# A minibinder against a DnaJ domain protein

The starting design was a 64-residue minibinder that lay with its second and third helices against a mostly helical face of its target, a heat shock protein DnaJ domain protein from Cystobacterineae.

Target sequence: MAELAARCAQLDQSDYFEVLQLPKDATPADIKKAFYRESRAFHPDRFYQLENKELKDQVNELYKRVTEAYYVLRDDTKRRRYVADVTGPERAQKLRFTETSEAESKAAAKKEQAEQIGTTPKGREFFKRGIDDLEAGRLASAERNLKMAVTYESSNALYKEKLAEVQKKLNDESKSKGEAFKIK

Starting design: MELSDEERKEAIRKILDEYEKEFNDYIFRELVKEVREAIDNDDEDYKDEAEMAIGYAIALALSQ

A model of the two together, with the target as the first chain:
């Protein structure tokens, strides 16, 4: 009774680890164990027949928050992002994982994947260098870097496409300059 | 009489379908997706996933 009311009063300022009464370095096993402990204690089916509406609202709110906490924290990717969010300067705005949070996470992952083109660190590094060179008009350097990217990931279609694009531009430029530089 | 595993899965689907008609809650929708995936993949944990989703739905219903 008093414990339930106190926990409900703190929910708006609690992160999910605090909701489950866990440290932020809790393991996935600790998180699962804490969830089942809390869900058994506050399962709405245990309080269904109570006439006290405030008590029922508190149990239901706590159960929902405990379940929400587990949903987020059991996923390794969501958990790592959540820890960063609630230990940083935006903690107050990041306490709850929402549909917007999910959309932002997916957008960030998609943007990172678009920027992280390839399956190897070296392939991605050389691809990025090659694209930067291409955008700067450094075609010879772009070709060298893109060739290196293809070496690390020889089946990567995007790497090959960009290499071919640069090689075409080099050939076109060489024809123009070659005609001007055909000096014995 | 105990339901077969397949009858239990079907009963769970029907219960969740009914609750989805009543609630537009983001966490509940995600829990339901995970239950359906567990059932479709024949995951041994589908019963635990269903219990969580149904308990959440009961809490939503009692909050109205």
């Amino acid at each position: 009774m008093a414990e339930l009311a106190a926990r409900c009063a703190q929910l708006d300022q609690s992160d999910y680890f605090e909701v489950l009464q866990l440290p932020k370095d809790a393991t996935p096993a600790d998180i699962k164990k804490a969830f089942y402990r809390e869900s058994r204690a506050f399962h709405p089916d245990r309080f269904y027949q109570l006439e006290n509406k405030e008590l029922k609202d508190q149990v239901n709110e706590l159960y929902k928050r405990v379940t929400e906490a587990y949903y987020v924290l059991r996923d390794d990717t969501k958990r790592r992002r959540y820890v960063a969010d609630v230990t940083g300067p935006e903690r107050a705005q990041k306490l709850r994982f929402t549909e917007t949070s999910e959309a932002e996470s997916k957008a960030a992952a998609k943007k990172e994947q678009a920027e992280q083109i390839g399956t190897t660190p070296k392939g991605r590094e050389f691809f990025k260098r090659g694209i930067d060179d291409l955008e700067a008009g450094r075609l010879a350097s772009a070709e060298r870097n893109l060739k290196m990217a293809v070496t690390y990931e020889s089946s990567n279609a995007l790497y090959k496409e960009k290499l071919a694009e640069v090689q075409k531009k080099l050939n076109d430029e060489s024809k123009s300059k070659g005609e001007a530089f055909k000096i014995k | 009489m105990e339901l077969s595993d397949e009858e239990r899965k079907e009963a769970i689907r029907k219960i969740l379908d009914e609750y989805e008609k009543e609630f537009n809650d983001y966490i509940f929708r995600e829990l339901v997706k995970e239950v359906r995936e567990a059932i479709d993949n024949d995951d041994e944990d589908y019963k635990d996933e269903a219990e969580m989703a149904i308990g959440y739905a009961i809490a939503l219903a009692l909050s109205q």

On binder helix 2, Tyr26 and Arg29 met the target's acidic stretch around Glu99 and Glu102, while Ile27, Glu30 and Leu31 gathered around target Tyr71. On helix 3, Met52 rested against target Phe35, Thr67 and Tyr70, and the last turns lay along target Asn60 and Lys64. The binder's Glu34 and Glu49 both formed salt bridges with target Arg74. All structures and binding effects described here came from computation, not from experiment.

1. Lysine in place of Leu31, aspartate in place of Glu34 and threonine in place of Ser63 greatly reduced predicted binding relative to the starting design. Asp34 kept the salt bridge to target Arg74, and Thr63 the hydrogen bond to target Lys64. Lys31, however, lay against target Thr67 instead of Tyr71, and binder Glu49 left target Arg74 for Tyr36. Losing leucine's nonpolar contact may have shifted the interface, though that swap was not tested alone.

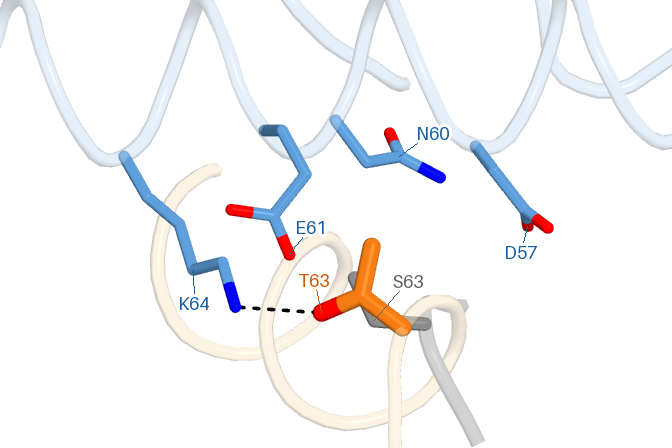
Threonine (orange) in place of Ser63 (gray), with target Asp57, Asn60, Glu61 and Lys64 in blue. In every panel, a dashed line is a polar contact in that particular model; the text follows the consensus of the predictions, so the two can differ.

2. A variant with glutamate in place of Arg29, alanine in place of Glu34 and serine in place of Ala59 was far inferior by the score. Position 29 lost its salt bridge to target Glu99, and position 34 its bridge to target Arg74, while Ser59 kept alanine's contacts. An acid facing the target's acidic stretch plausibly added to the cost.

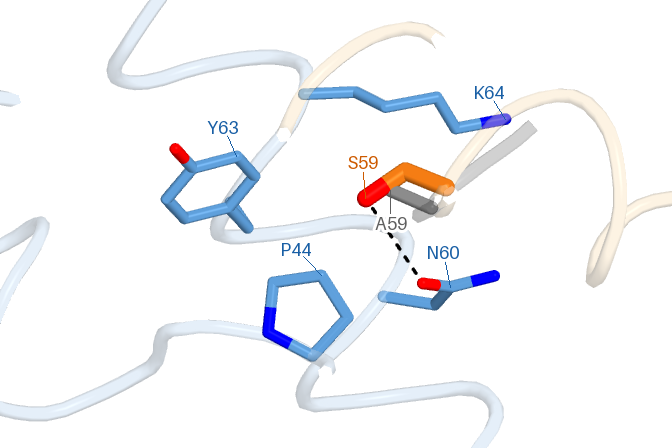
Serine in place of Ala59, with target Pro44, Asn60, Tyr63 and Lys64.

3. Predicted binding was reduced with phenylalanine in place of Arg29, aspartate in place of Glu34 and phenylalanine in place of Tyr56. Asp34 still paired with target Arg74, and Phe56 still lay against target Lys64 and Thr67. Phe29 found no lasting partner, making the lost bridge to target Glu99 the likeliest cause.

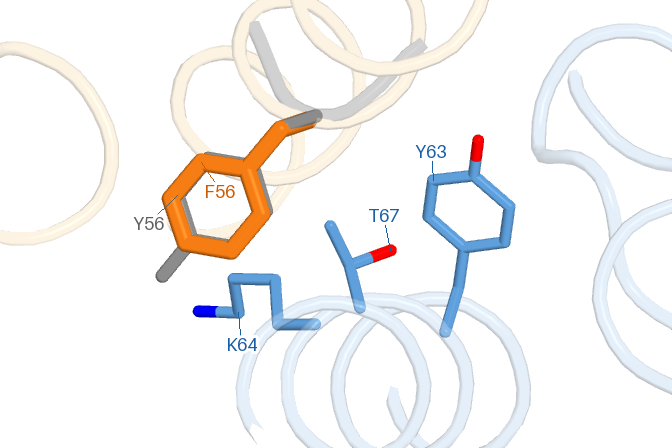
Phenylalanine in place of Tyr56, with target Tyr63, Lys64 and Thr67.

4. Tryptophan in place of Tyr26, lysine in place of Glu34 and phenylalanine in place of Glu51 left predicted binding essentially unchanged. The larger ring at 26 also reached target Tyr71 and Phe97, and Phe51 met target Tyr36, but Lys34 could not pair with target Arg74. Gains and losses may have cancelled, and the starting design was kept.

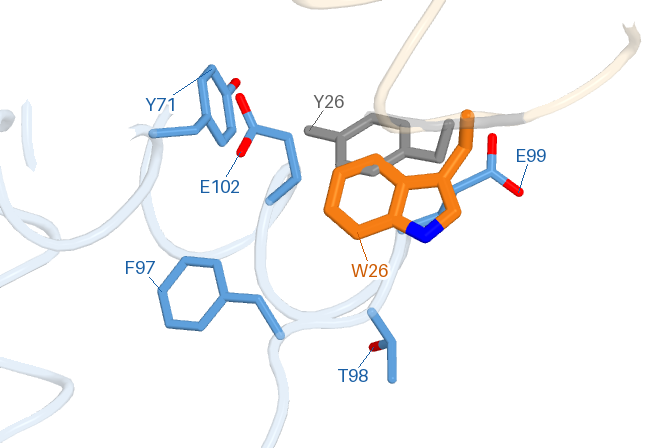
Tryptophan in place of Tyr26, with target Tyr71, Phe97, Thr98, Glu99 and Glu102.

5. Serine in place of Gly55 was about level by the score. Glycine had only grazed the target, whereas serine hydrogen-bonded to target His43 and touched Tyr63. The new bond perhaps only repaid the cost of removing water from the hydroxyl, and the swap was not kept.

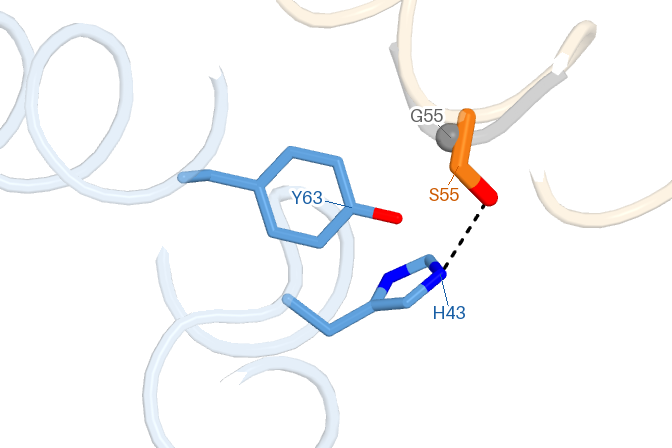
Serine in place of Gly55, with target His43 and Tyr63.

6. With leucine in place of Ile27, glutamine in place of Met52 and asparagine in place of Leu62, predicted binding was sharply reduced. Positions 27 and 52 kept their neighbours. Asn62 left target Tyr48 and hydrogen-bonded to target Asn60, and binder Tyr26 no longer lay against target Glu102. These modest changes did not clearly explain the drop, although a polar amide at 52 may have suited the target's aromatic Phe35 and Tyr70 poorly.

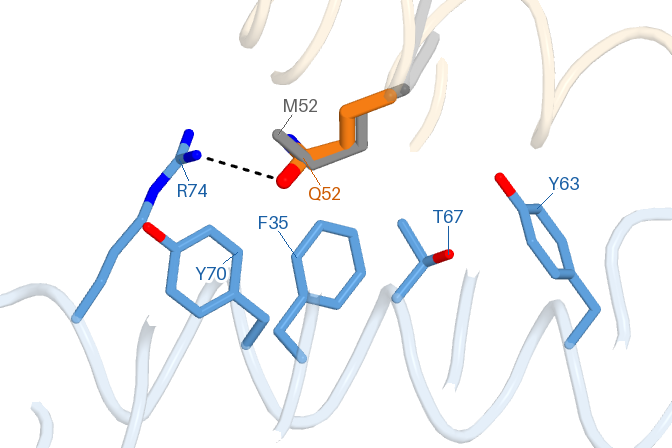
Glutamine in place of Met52, with target Phe35, Tyr63, Thr67, Tyr70 and Arg74.

7. Arginine in place of Glu49 reduced predicted binding. A positive charge now sat beside target Arg74 where a salt bridge had been, and binder Glu30 lost its hydrogen bond to target Tyr71. Trading attraction for repulsion probably accounted for the result.

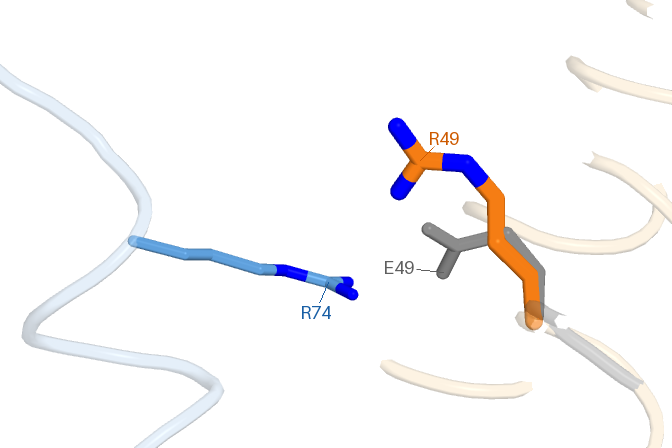
Arginine in place of Glu49 near target Arg74, with the earlier binder laid onto the new pose.

8. Asparagine in place of Ala59 was far inferior by the score. The alanine methyl had nestled against target Asn60 and Lys64, and the variant could not be placed reliably on the target. Its contacts were therefore unknown, but the site probably lacked room for a larger side chain.

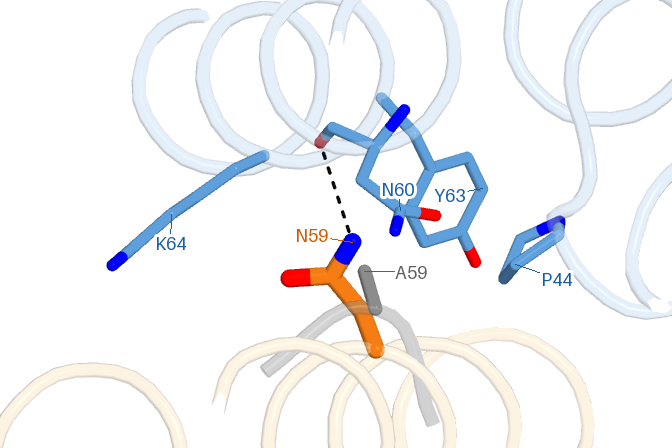
Asparagine in place of Ala59, with target Pro44, Asn60, Tyr63 and Lys64.

9. Proline in place of Glu49 greatly reduced predicted binding. The salt bridge to target Arg74 disappeared, and proline made no stable contact of its own. Lacking a backbone amide hydrogen, it may also have disturbed helix 3.

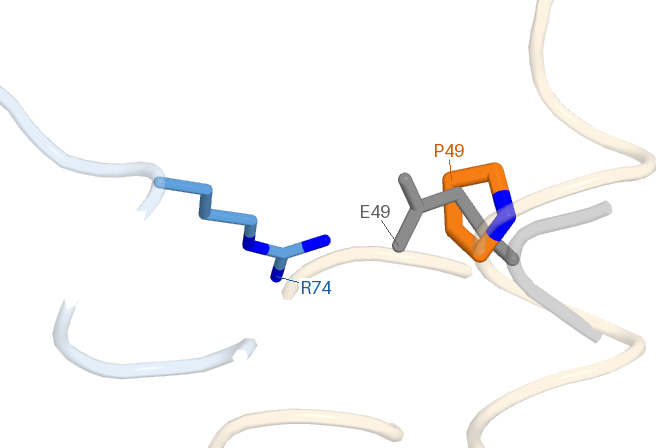
Proline in place of Glu49, with target Arg74.

10. Glutamate in place of Tyr26, aspartate in place of Glu30 and aspartate in place of Glu49 gave a variant far inferior by the score. No dependable binding position emerged. Glu26 would have exchanged a ring for a negative charge near target Glu99 and Glu102, and the shorter aspartates may have fallen short of target Tyr71 and Arg74, but these effects could not be separated.

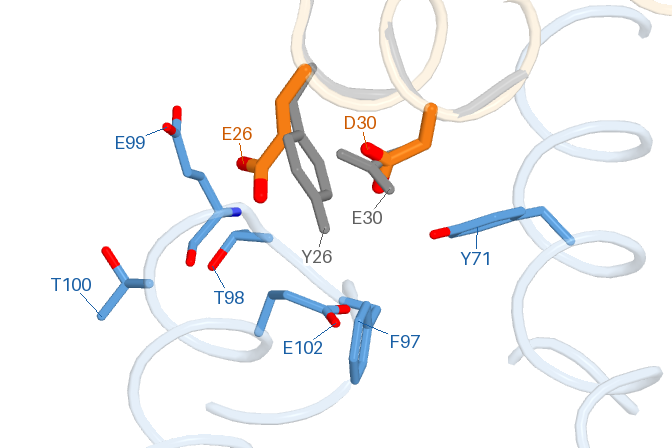
Glutamate in place of Tyr26 and aspartate in place of Glu30, laid onto the earlier design's pose, with target Tyr71, Phe97, Glu99 and Glu102.

11. Tryptophan in place of Tyr26, this time alone, improved predicted binding. The indole gave up tyrosine's hydrogen bond to target Glu102 but still covered target Thr98, Glu99 and Glu102 and extended to Phe97. Binder Glu30 exchanged its hydrogen bond to target Tyr71 for a salt bridge with target Lys106. The broader ring apparently fitted better, suggesting that the accompanying swaps in variant 4 had masked its benefit. This became the best design so far.

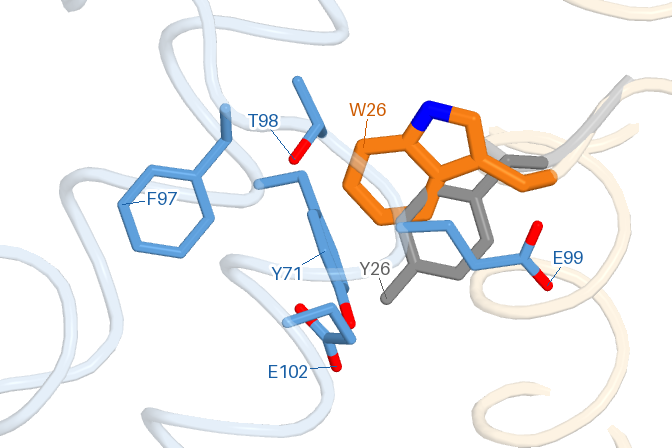
Tryptophan in place of Tyr26, beside target Tyr71, Phe97, Thr98, Glu99 and Glu102.

12. Adding isoleucine in place of Met52, lysine in place of Ile58 and asparagine in place of Leu62 made a variant superior by the score to the Trp26 design. Ile52 stayed against target Phe35 and Tyr70 but left Thr67. Lys58 kept the contact with target Pro44 and added a salt bridge to target Asp45, a natural fit for a long hydrocarbon stem with a charged tip. Asn62 touched target Lys56 and hydrogen-bonded to target Asn60. No swap could be credited alone, and all three were carried forward.

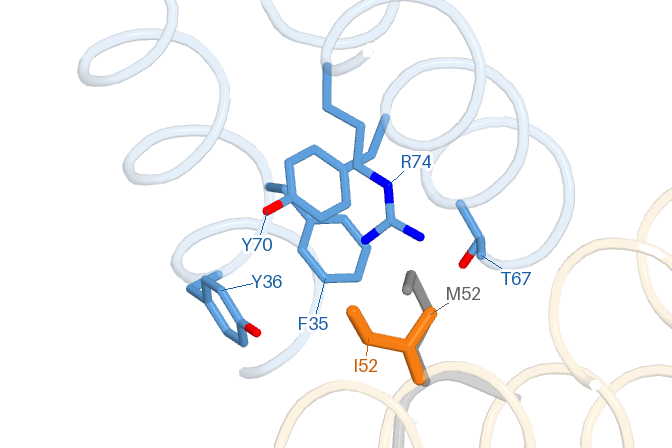
Isoleucine in place of Met52, with target Phe35, Tyr36, Thr67, Tyr70 and Arg74.

13. Valine in place of Leu60 left predicted binding about unchanged from the best design so far. The smaller side chain still touched target Lys64, which apparently sufficed, although binder Asn62 lost contact with target Lys56. Leucine was retained.

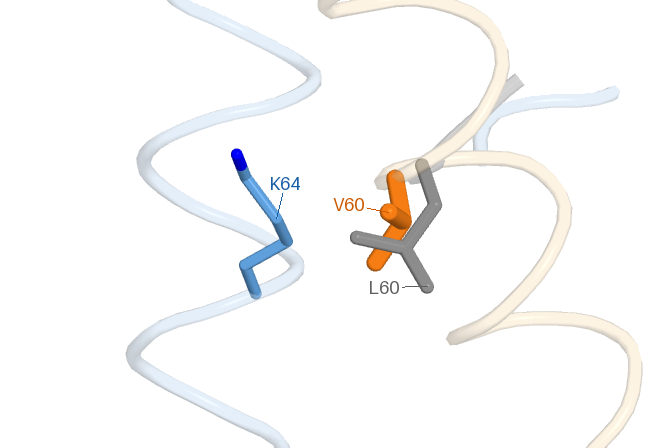
Valine in place of Leu60, with target Lys64.

14. Isoleucine in place of Glu34 was roughly equal by the score. The salt bridge to target Arg74 gave way to a nonpolar contact with target Tyr71. Either the new contact compensated or the bridge had contributed little, and glutamate stayed.

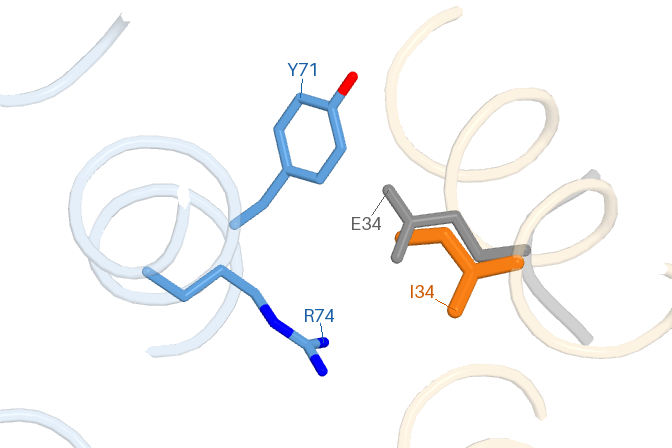
Isoleucine in place of Glu34, with target Tyr71 and Arg74.

15. With arginine in place of Glu30, histidine in place of Ile52 and leucine in place of Tyr56, predicted binding was reduced. Arg30 formed salt bridges with target Glu99 and Glu102, while the bridge to target Lys106 was lost. His52 touched target Phe35 and Tyr36 but not Tyr70, Leu56 kept tyrosine's partners, and binder Leu31 came away from target Tyr71. The lost nonpolar packing may have outweighed the new charge pairs.

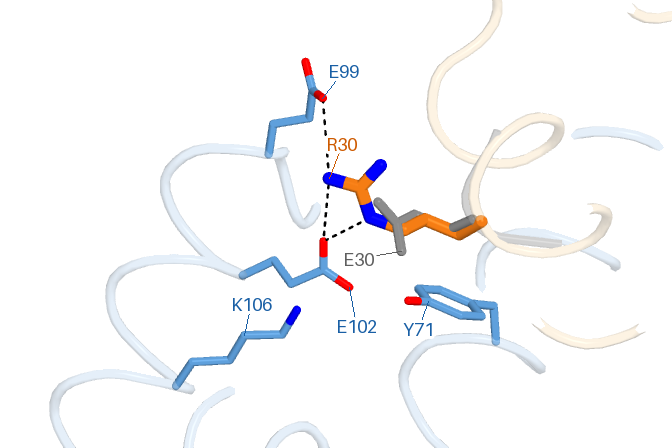
Arginine in place of Glu30, with target Tyr71, Glu99, Glu102 and Lys106.

16. Isoleucine in place of Leu31, phenylalanine in place of Ile52 and glutamate in place of Ala59 greatly reduced predicted binding. The modelled complex was too uncertain for contacts to be read. Crowding at position 59 against target Asn60 and Lys64 would agree with variant 8, though the other swaps may have contributed.

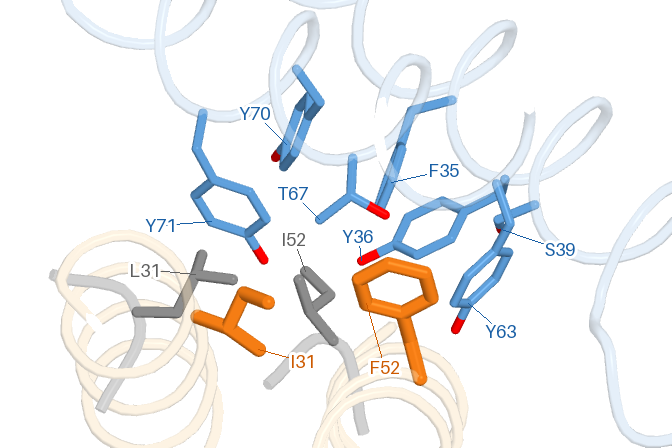
Phenylalanine in place of Ile52 and isoleucine in place of Leu31, with target Phe35, Tyr36, Thr67, Tyr70 and Tyr71.

The best design overall was variant 12, which carried Trp26, Ile52, Lys58 and Asn62 and was far superior to the starting design by the score.

Final design: MELSDEERKEAIRKILDEYEKEFNDWIFRELVKEVREAIDNDDEDYKDEAEIAIGYAKALANSQ

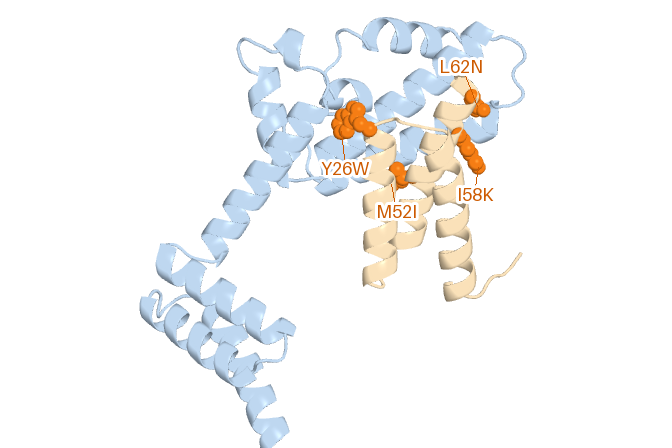
The final complex, with the target in pale blue, the binder in pale orange and the side chains that differ from the start as orange spheres.

On binder helix 2, the predictions favored a large aromatic at 26, with tryptophan reaching target Phe97. Combined swaps also suggested keeping arginine at 29 for target Glu99 and nonpolar side chains at 27 and 31 for target Tyr71. On helix 3, they favored glutamate at 49 facing target Arg74 and a side chain as small as alanine at 59. An aliphatic residue at 52 against target Phe35 and Tyr70, lysine at 58 beside target Asp45 and asparagine at 62 beside target Asn60 were favored as a set. Binder positions 34, 55 and 60 each tolerated a swap without gain. The predictions argued against arginine or proline at 49 and extra bulk at 59 and, less certainly, against acids at 26 or 29, lysine at 31 and polar side chains at 52.